# Side-chain changes in a minibinder against a STAS domain-containing protein

The target was a STAS domain-containing protein from Mycobacteriales.

Target sequence: MSRAEFELQTGPEPTPVEVTVTGEVDASNVVDFDRSVRELPGERPMILHLSSVKYLDSAGFAALDRLFADNQIVIVLSPTSFMYRVAELMCMPIHHDVEAARRALRNGAG

Starting binder sequence: SMEQYLEDFVKLFKMMISRNGGVPIEELKELLRFWLQSIVDQTRRRLKEEGVSEEEVKREIEELKEQLEEVFEEVIKRVKEHKAEVAAQ

Predicted starting complex, target first:
């Protein structure tokens, strides 16, 4: 049975680092997803853009929660997406306005 | 495996209840239904990518749906028990 596949694309800005996630994240690849995000070079937390993710299951959300708790990421999502609602119920800080996320990290990073 | 799904969903929903005590059970059911359907859809795609025949894909998906229905019922049962335990504390 084939595994889910994802890609991480780092944007041009060095602070904060922005990463776009595409593809699918589930139990079959979530360990690789977590490791890949943590191995990306750059200052933490990074902005993770999830609006292009096709599928994210409970294992994927648990990984995002751990990454957030470990100060690795903040999340940008479309407010109309199913994933935005899940993040709200987990009380994870999420942004639907990327400029607000960028400002927050520049001010906090100093 | 079905046991892994059960454990993962229960753990996640318990965390949601811990962080958001007002989340209604009906909303958790809607999320669970969406995720279980997504598992079905993802499994169908993977079987087709592996070259499994359409007839065998249908059989495998039917079996999967029956198993996931049992997972749904057990997850909801445990989440309800958890909410009751938290309320009693």

Every judgement of binding, like every structure described here, came from prediction and was never measured.

## p.Leu12Lys

The change p.Leu12Lys replaced a leucine in the binder's first helix that rested against target Ser58 and Met90. For this mutant, the predicted strength of binding shrank, and the starting design remained the incumbent, the best so far. The mutant could not be placed reliably on the target. A charged amine was probably ill suited to the nonpolar side chain of Met90.

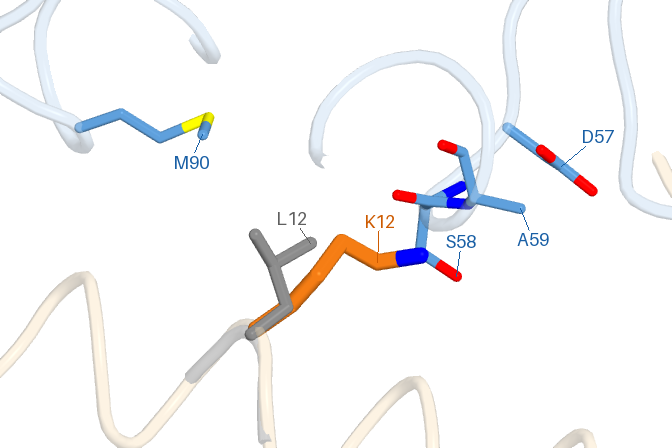
The p.Leu12Lys mutant overlaid on the earlier pose, with the old side chain gray, the new one orange, and target Asp57, Ser58, Ala59 and Met90 blue. The close-ups each come from a single predicted structure, whose polar contacts are dashed; only those that persist from model to model count as bonds in the text.

## p.Met15Asn and p.Phe34Ile

Binder Met15, in the first helix, grazed target Asp65 and Met90, while Phe34, in the second, lay against target Phe82. Together, p.Met15Asn and p.Phe34Ile yielded a binder predicted to grip about as firmly as the incumbent, and neither was kept. Asn15 still brushed Met90 and Ile34 still met Phe82, suggesting that position 34 did not require a ring.

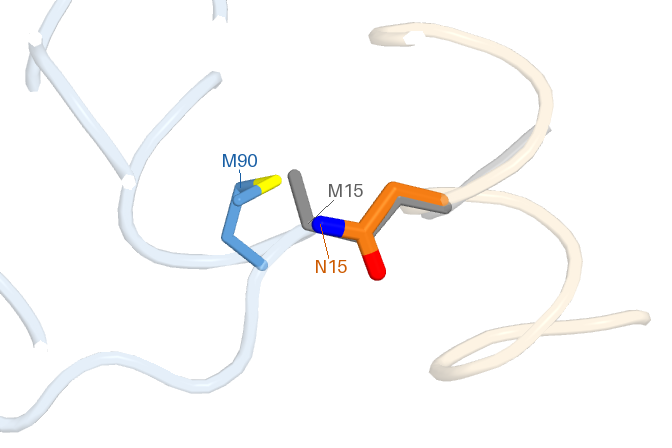
The p.Met15Asn change beside target Met90, with the old binder overlaid on the new pose.

## p.Phe9Thr

Phe9, in the binder's first helix, leaned on target Ser58. Introduced into the binder, p.Phe9Thr improved the computed affinity and was carried forward. Thr9 formed a hydrogen bond with Ser58, and a small hydroxyl-bearing side chain plausibly suited that polar partner better than a bulky ring. Other contacts shifted too, with binder Leu31 trading target Leu89 for Val86.

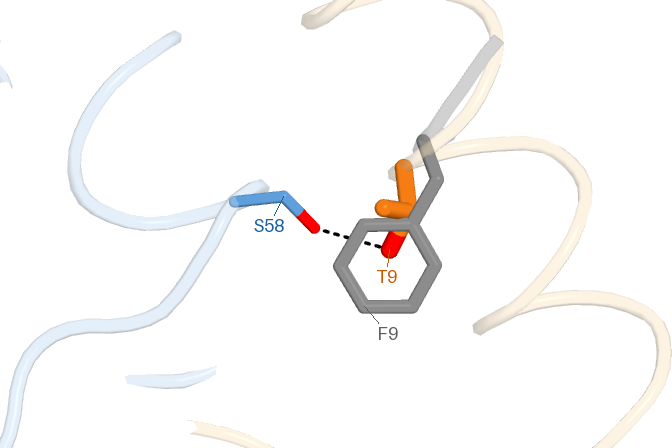
The p.Phe9Thr change beside target Ser58.

## p.Arg19Asn

Arg19, also in the binder's first helix, formed a salt bridge with target Asp65 and touched Cys91. Predicted binding under p.Arg19Asn was impaired, so arginine stayed. Asn19 kept the Cys91 contact and hydrogen-bonded to the backbone of target Met90, but the salt bridge was gone. Either that loss or the cost of placing a short polar amide there may have been responsible.

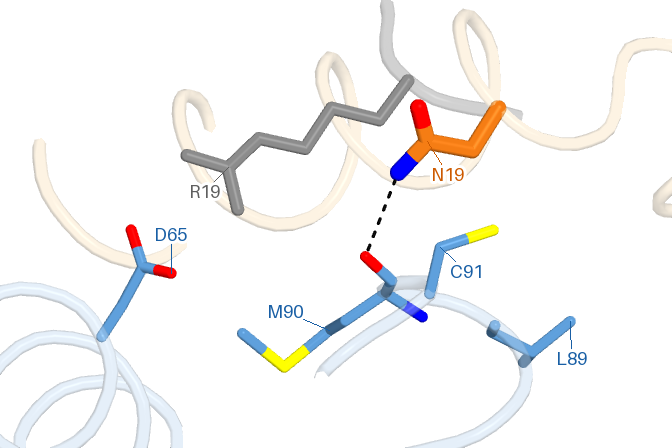
The p.Arg19Asn change among target Asp65, Leu89, Met90 and Cys91.

## p.Phe34Leu

The change p.Phe34Leu removed the binder ring that lay against target Phe82. It was likely a wash for predicted binding, and the incumbent stood. Leu34 made no lasting contact with the target, which implied that the meeting of the two rings contributed little.

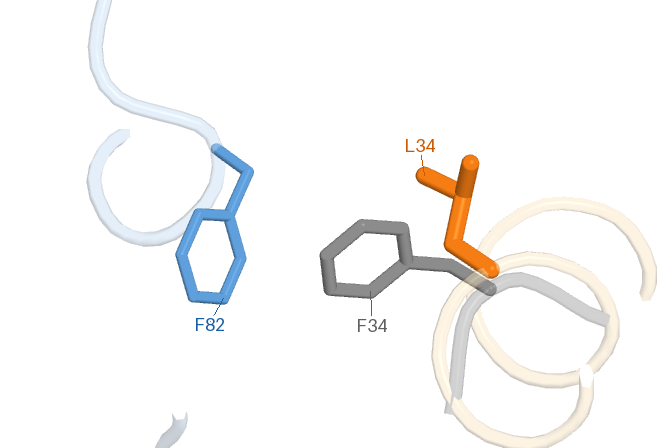
The p.Phe34Leu change beside target Phe82.

## p.Met15Glu and p.Phe34Met

In the incumbent, binder Met15 pressed on target Asp65 and Met90, and binder Phe34 on target Phe82. For the mutant combining p.Met15Glu and p.Phe34Met, modelled binding weakened, and both were dropped. Met34 still reached Phe82, whereas Glu15 had no stable partner. Repulsion between glutamate and Asp65 was a plausible cause, although neither change was tested alone.

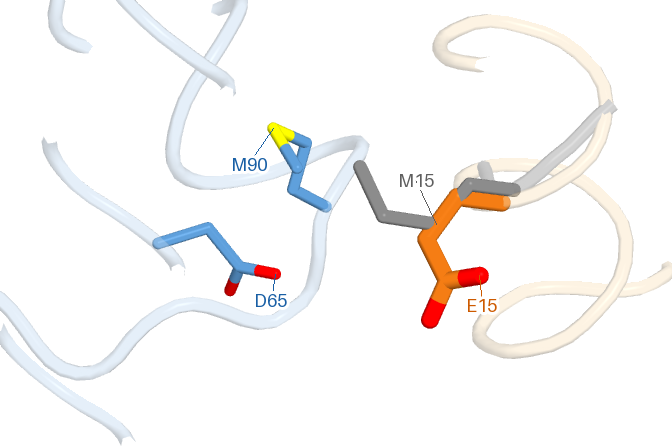
The p.Met15Glu change near target Asp65 and Met90.

## p.Arg45Ile and p.Glu49Ser

Along the binder's second helix, Arg45 formed a salt bridge with target Glu24, while Glu49 had no regular partner. The pair p.Arg45Ile and p.Glu49Ser yielded a binder expected to hold about as firmly as the incumbent, which was retained. Neither new residue engaged the target, so the salt bridge appeared dispensable in this combination.

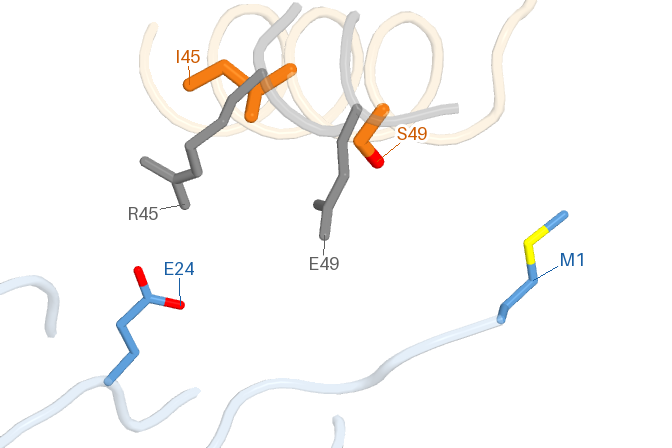
The p.Arg45Ile and p.Glu49Ser changes with target Met1 and Glu24.

## p.Trp35Thr

Trp35, in the binder's second helix, covered target Tyr55, Asp57, Ser58 and Phe61 and hydrogen-bonded to the backbone of Leu56. Once introduced, p.Trp35Thr left the predicted affinity roughly conserved, and it was not adopted. Thr35 only skimmed target Phe82, while binder Gln42 gained a hydrogen bond to target Glu24. The contacts did not explain why losing so much packing cost so little.

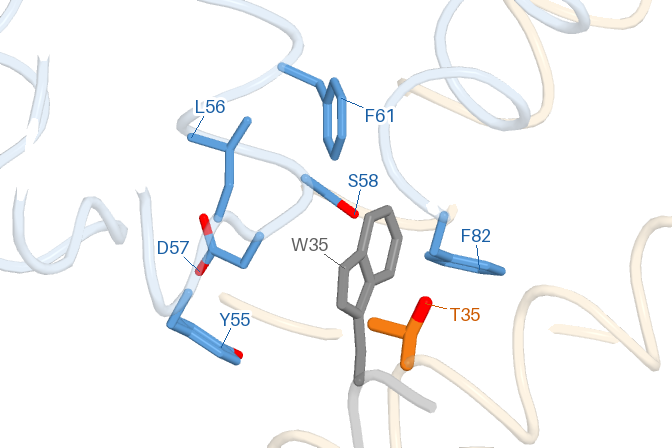
The p.Trp35Thr change among target Tyr55, Leu56, Asp57, Ser58, Phe61 and Phe82.

## p.Gly21Pro and p.Trp35Phe

Binder Gly21 sat in a loop without lasting target contact, while Trp35 spanned the target patch from Tyr55 to Phe61. Modelled binding under p.Gly21Pro and p.Trp35Phe was improved, and both entered the incumbent.

Phe35 retained target Asp57 and Phe61 and reached Phe82 and Val86, while Pro21 stayed off the interface. Binder Asn20 gained a hydrogen bond to the backbone of target Leu89, and binder Thr9 lost its bond to Ser58. The phenyl ring may have fitted the nonpolar patch better, or proline may have stiffened the loop, but their effects could not be separated.

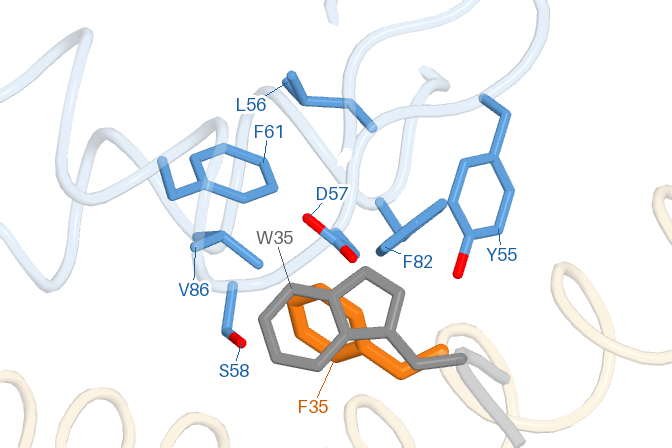
The p.Trp35Phe change among target Tyr55, Leu56, Asp57, Ser58, Phe61, Phe82 and Val86.

## p.Arg45Thr

The change p.Arg45Thr replaced the binder arginine paired with target Glu24. It was likely a setback for predicted binding and was discarded. Thr45 had no persistent target contact. Since the earlier isoleucine mutant had lost the same salt bridge without evident cost, threonine's low helix propensity or the altered background may have mattered.

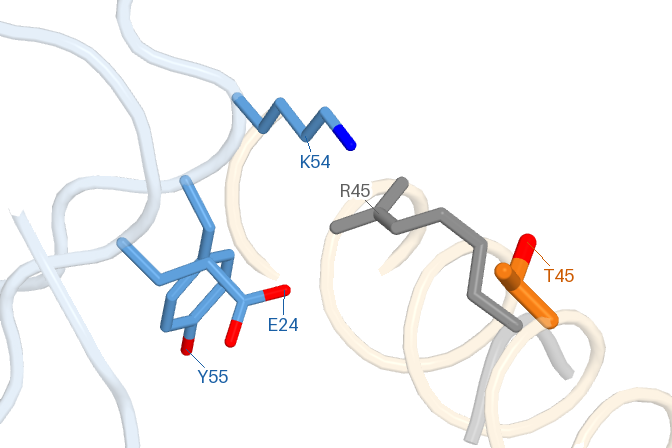
The p.Arg45Thr change near target Glu24, Lys54 and Tyr55.

## p.Leu6Phe

Leu6, in the binder's first helix, made no sustained contact with the target. For the p.Leu6Phe mutant, the computed strength of binding persisted, and leucine was kept. Phe6 did not engage the target either, so the added bulk presumably had nothing to act on.

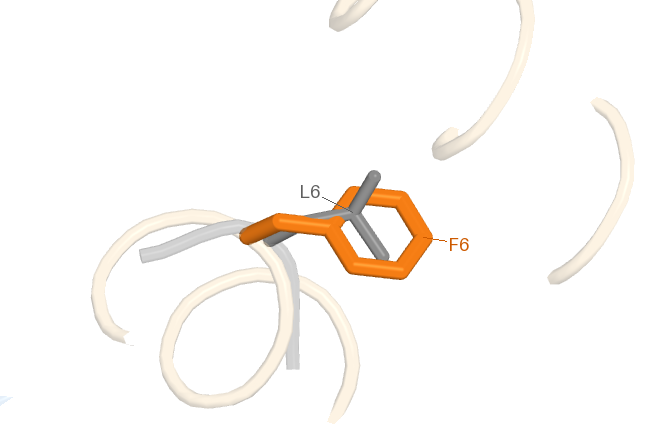
The p.Leu6Phe change, with no target residue near enough to be drawn.

## p.Ile39Arg

Ile39, in the binder's second helix, rested on target Tyr55. The change p.Ile39Arg yielded a binder predicted to grip far more firmly than the incumbent, which it replaced. Arg39 also lay against Tyr55, and binder Arg45 gained a contact with target Lys54.

Arginine can lay its flat, charged end over an aromatic ring in a cation–π interaction, and it favors a helix more than isoleucine does. Either property might have helped, although the contacts alone did not account for so large a gain.

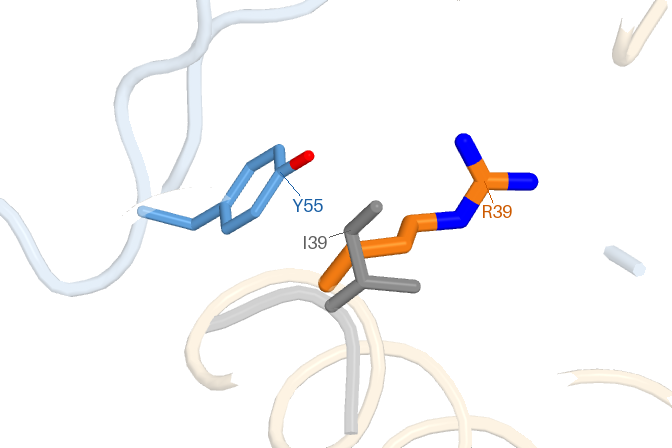
The p.Ile39Arg change beside target Tyr55.

## p.Phe34Tyr

Binder Phe34 still leaned on target Phe82. Placed in the new incumbent, p.Phe34Tyr gave an essentially conserved predicted affinity and was not taken up. Tyr34 made the same contact, and its hydroxyl apparently added nothing useful.

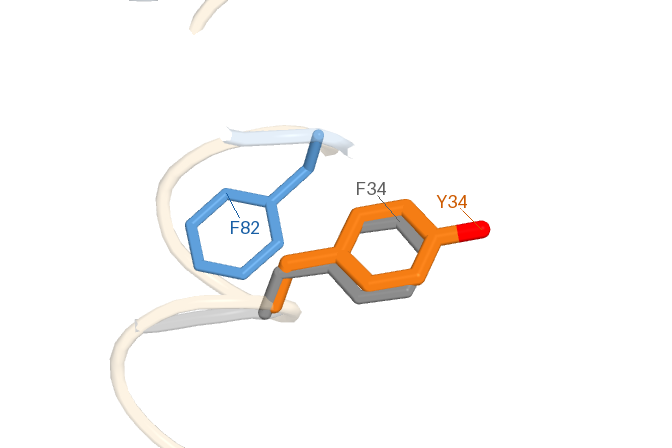
The p.Phe34Tyr change beside target Phe82.

## p.Gln42Ala

Gln42, in the binder's second helix, hydrogen-bonded to target Glu24 and Asp26 and touched Tyr55. Computed binding under p.Gln42Ala was preserved, and the incumbent stood. Ala42 kept only the Tyr55 contact. The lost hydrogen bonds may have been worth little because water can satisfy the same polar groups.

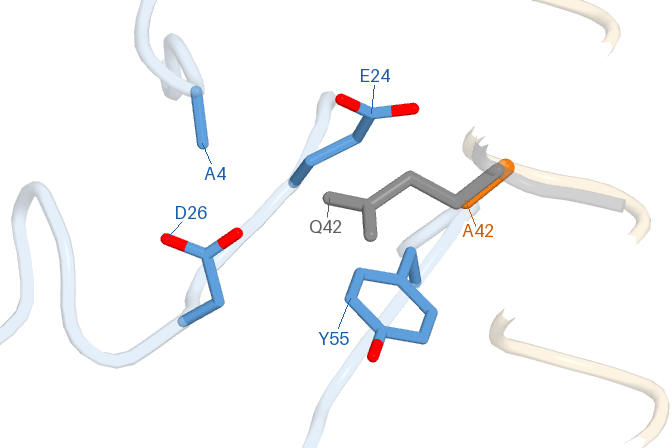
The p.Gln42Ala change among target Ala4, Glu24, Asp26 and Tyr55.

## p.Arg46Leu

One helical turn further on, binder Arg46 formed salt bridges with target Glu24 and Asp26, hydrogen-bonded to the backbone of Ser2, and touched Met1 and Ala4. By prediction, p.Arg46Leu was likely a wash, and it was left behind. Leu46 settled against target Met1 and Ser2, while binder Glu50 gained a hydrogen bond to the Met1 backbone. These contacts may have offset the lost charge pairs.

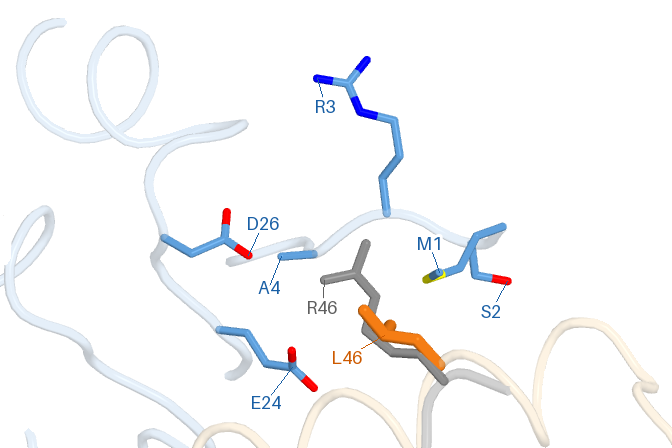
The p.Arg46Leu change with target Met1, Ser2, Arg3, Ala4, Glu24 and Asp26.

## p.Leu12Ile and p.Phe35Leu

Binder Leu12 nestled against target Ser58, Phe61 and Met90, and binder Phe35 against target Asp57, Phe61, Phe82 and Val86. For the mutant carrying p.Leu12Ile and p.Phe35Leu, predicted binding strength held steady, and neither change was kept. Ile12 preserved leucine's contacts, as suited a similarly nonpolar side chain, but Leu35 reached only Phe82. New contacts from binder Asp8 and Thr9 to target Ser58 possibly compensated.

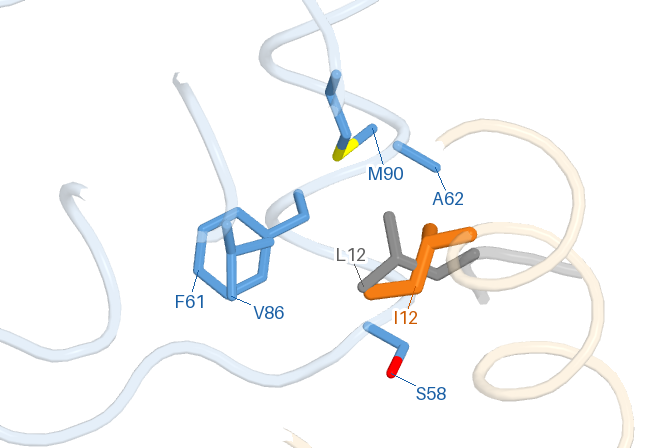
The p.Leu12Ile change among target Ser58, Phe61, Ala62, Val86 and Met90.

## p.Arg19Gly

Binder Arg19 now paired with target Asp65, rested on Met90 and hydrogen-bonded to its backbone. The change p.Arg19Gly yielded a binder modelled to hold about as firmly as the incumbent, which remained. Gly19 merely brushed target Leu89 and Cys91, but binder Met15 came into contact with Asp65 and Met90, perhaps standing in for arginine. Loss of the salt bridge alone therefore seemed an incomplete explanation for the earlier asparagine result.

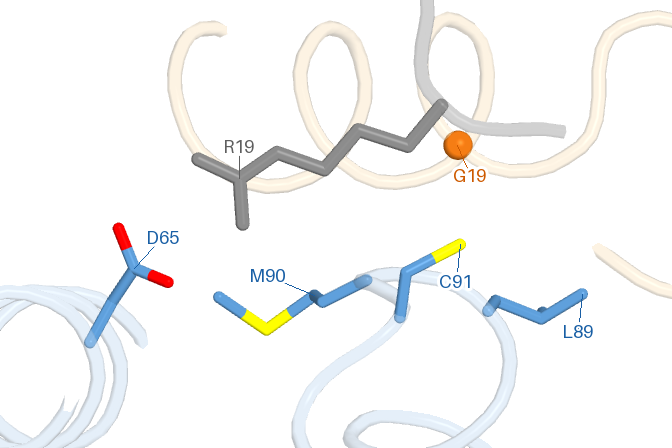
The p.Arg19Gly change among target Asp65, Leu89, Met90 and Cys91.

## p.Asn20Val and p.Phe34Tyr

Asn20, in the binder's loop, touched target Leu89 and hydrogen-bonded to its backbone, while binder Phe34 met target Phe82. Introduced together, p.Asn20Val and p.Phe34Tyr left the expected affinity about the same and were not retained. Both new residues kept their packing partners, but valine gave up the hydrogen bond. As tyrosine alone had been neutral, that bond seemed expendable.

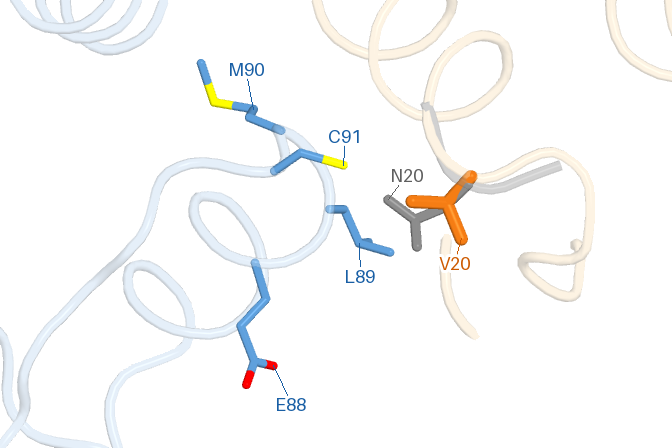
The p.Asn20Val change near target Glu88, Leu89, Met90 and Cys91.

## p.Arg45Gln

Binder Arg45 paired with target Glu24 but also lay against the similarly charged Lys54. Predicted binding under p.Arg45Gln was preserved, and arginine stayed. Gln45 made no enduring target contact. Relief from repulsion may have balanced the lost salt bridge, though the contacts did not explain why glutamine and isoleucine were tolerated and threonine was not.

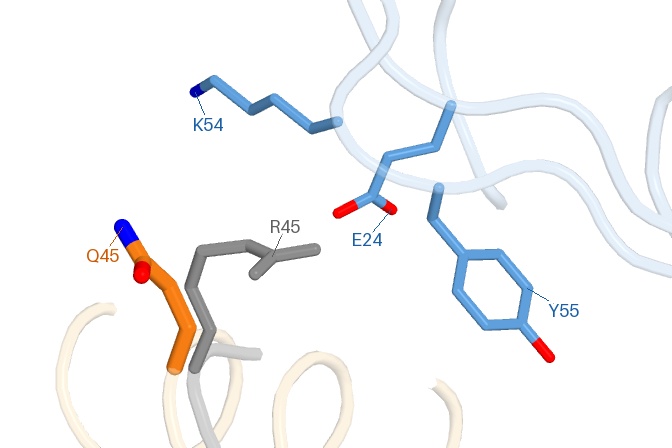
The p.Arg45Gln change near target Glu24, Lys54 and Tyr55.

## The design with p.Phe9Thr, p.Gly21Pro, p.Trp35Phe and p.Ile39Arg

The best design of the series carried these four changes. It was predicted to bind far better than the starting design, and its interface was modelled with confidence.

Final binder sequence: SMEQYLEDTVKLFKMMISRNPGVPIEELKELLRFFLQSRVDQTRRRLKEEGVSEEEVKREIEELKEQLEEVFEEVIKRVKEHKAEVAAQ

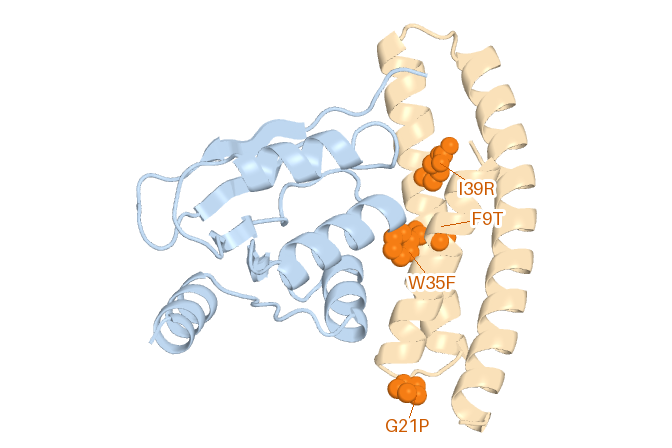
The whole final complex, with the target pale blue, the binder pale orange, and side chains that differ from the start as orange spheres.

## What the target wanted from a binder

The predictions favored nonpolar side chains over target Phe61, Phe82, Val86, Leu89 and Met90, supplied by binder Leu12, Met16, Val23, Leu31 and Phe35. Position 12 accepted leucine or isoleucine. Phenylalanine at 35 was favored together with proline at 21, although smaller residues at 35 were tolerated. Positions 16, 23 and 31 were never varied, nor was binder Glu27, which paired with target Arg85.

The clearest preference was for arginine at binder position 39, against target Tyr55. Threonine was also favored over phenylalanine at 9, near target Ser58, even though its hydrogen bond did not survive into the final design. Position 34 was permissive, and the polar contacts of binder residues 20, 42 and 46 could each be given up with little predicted effect.

The predictions disfavored lysine at binder position 12, asparagine at 19, threonine at 45, and glutamate at 15 when combined with methionine at 34. Arginine remained a sound choice at 19 and 45, although neither salt bridge was always needed for predicted binding.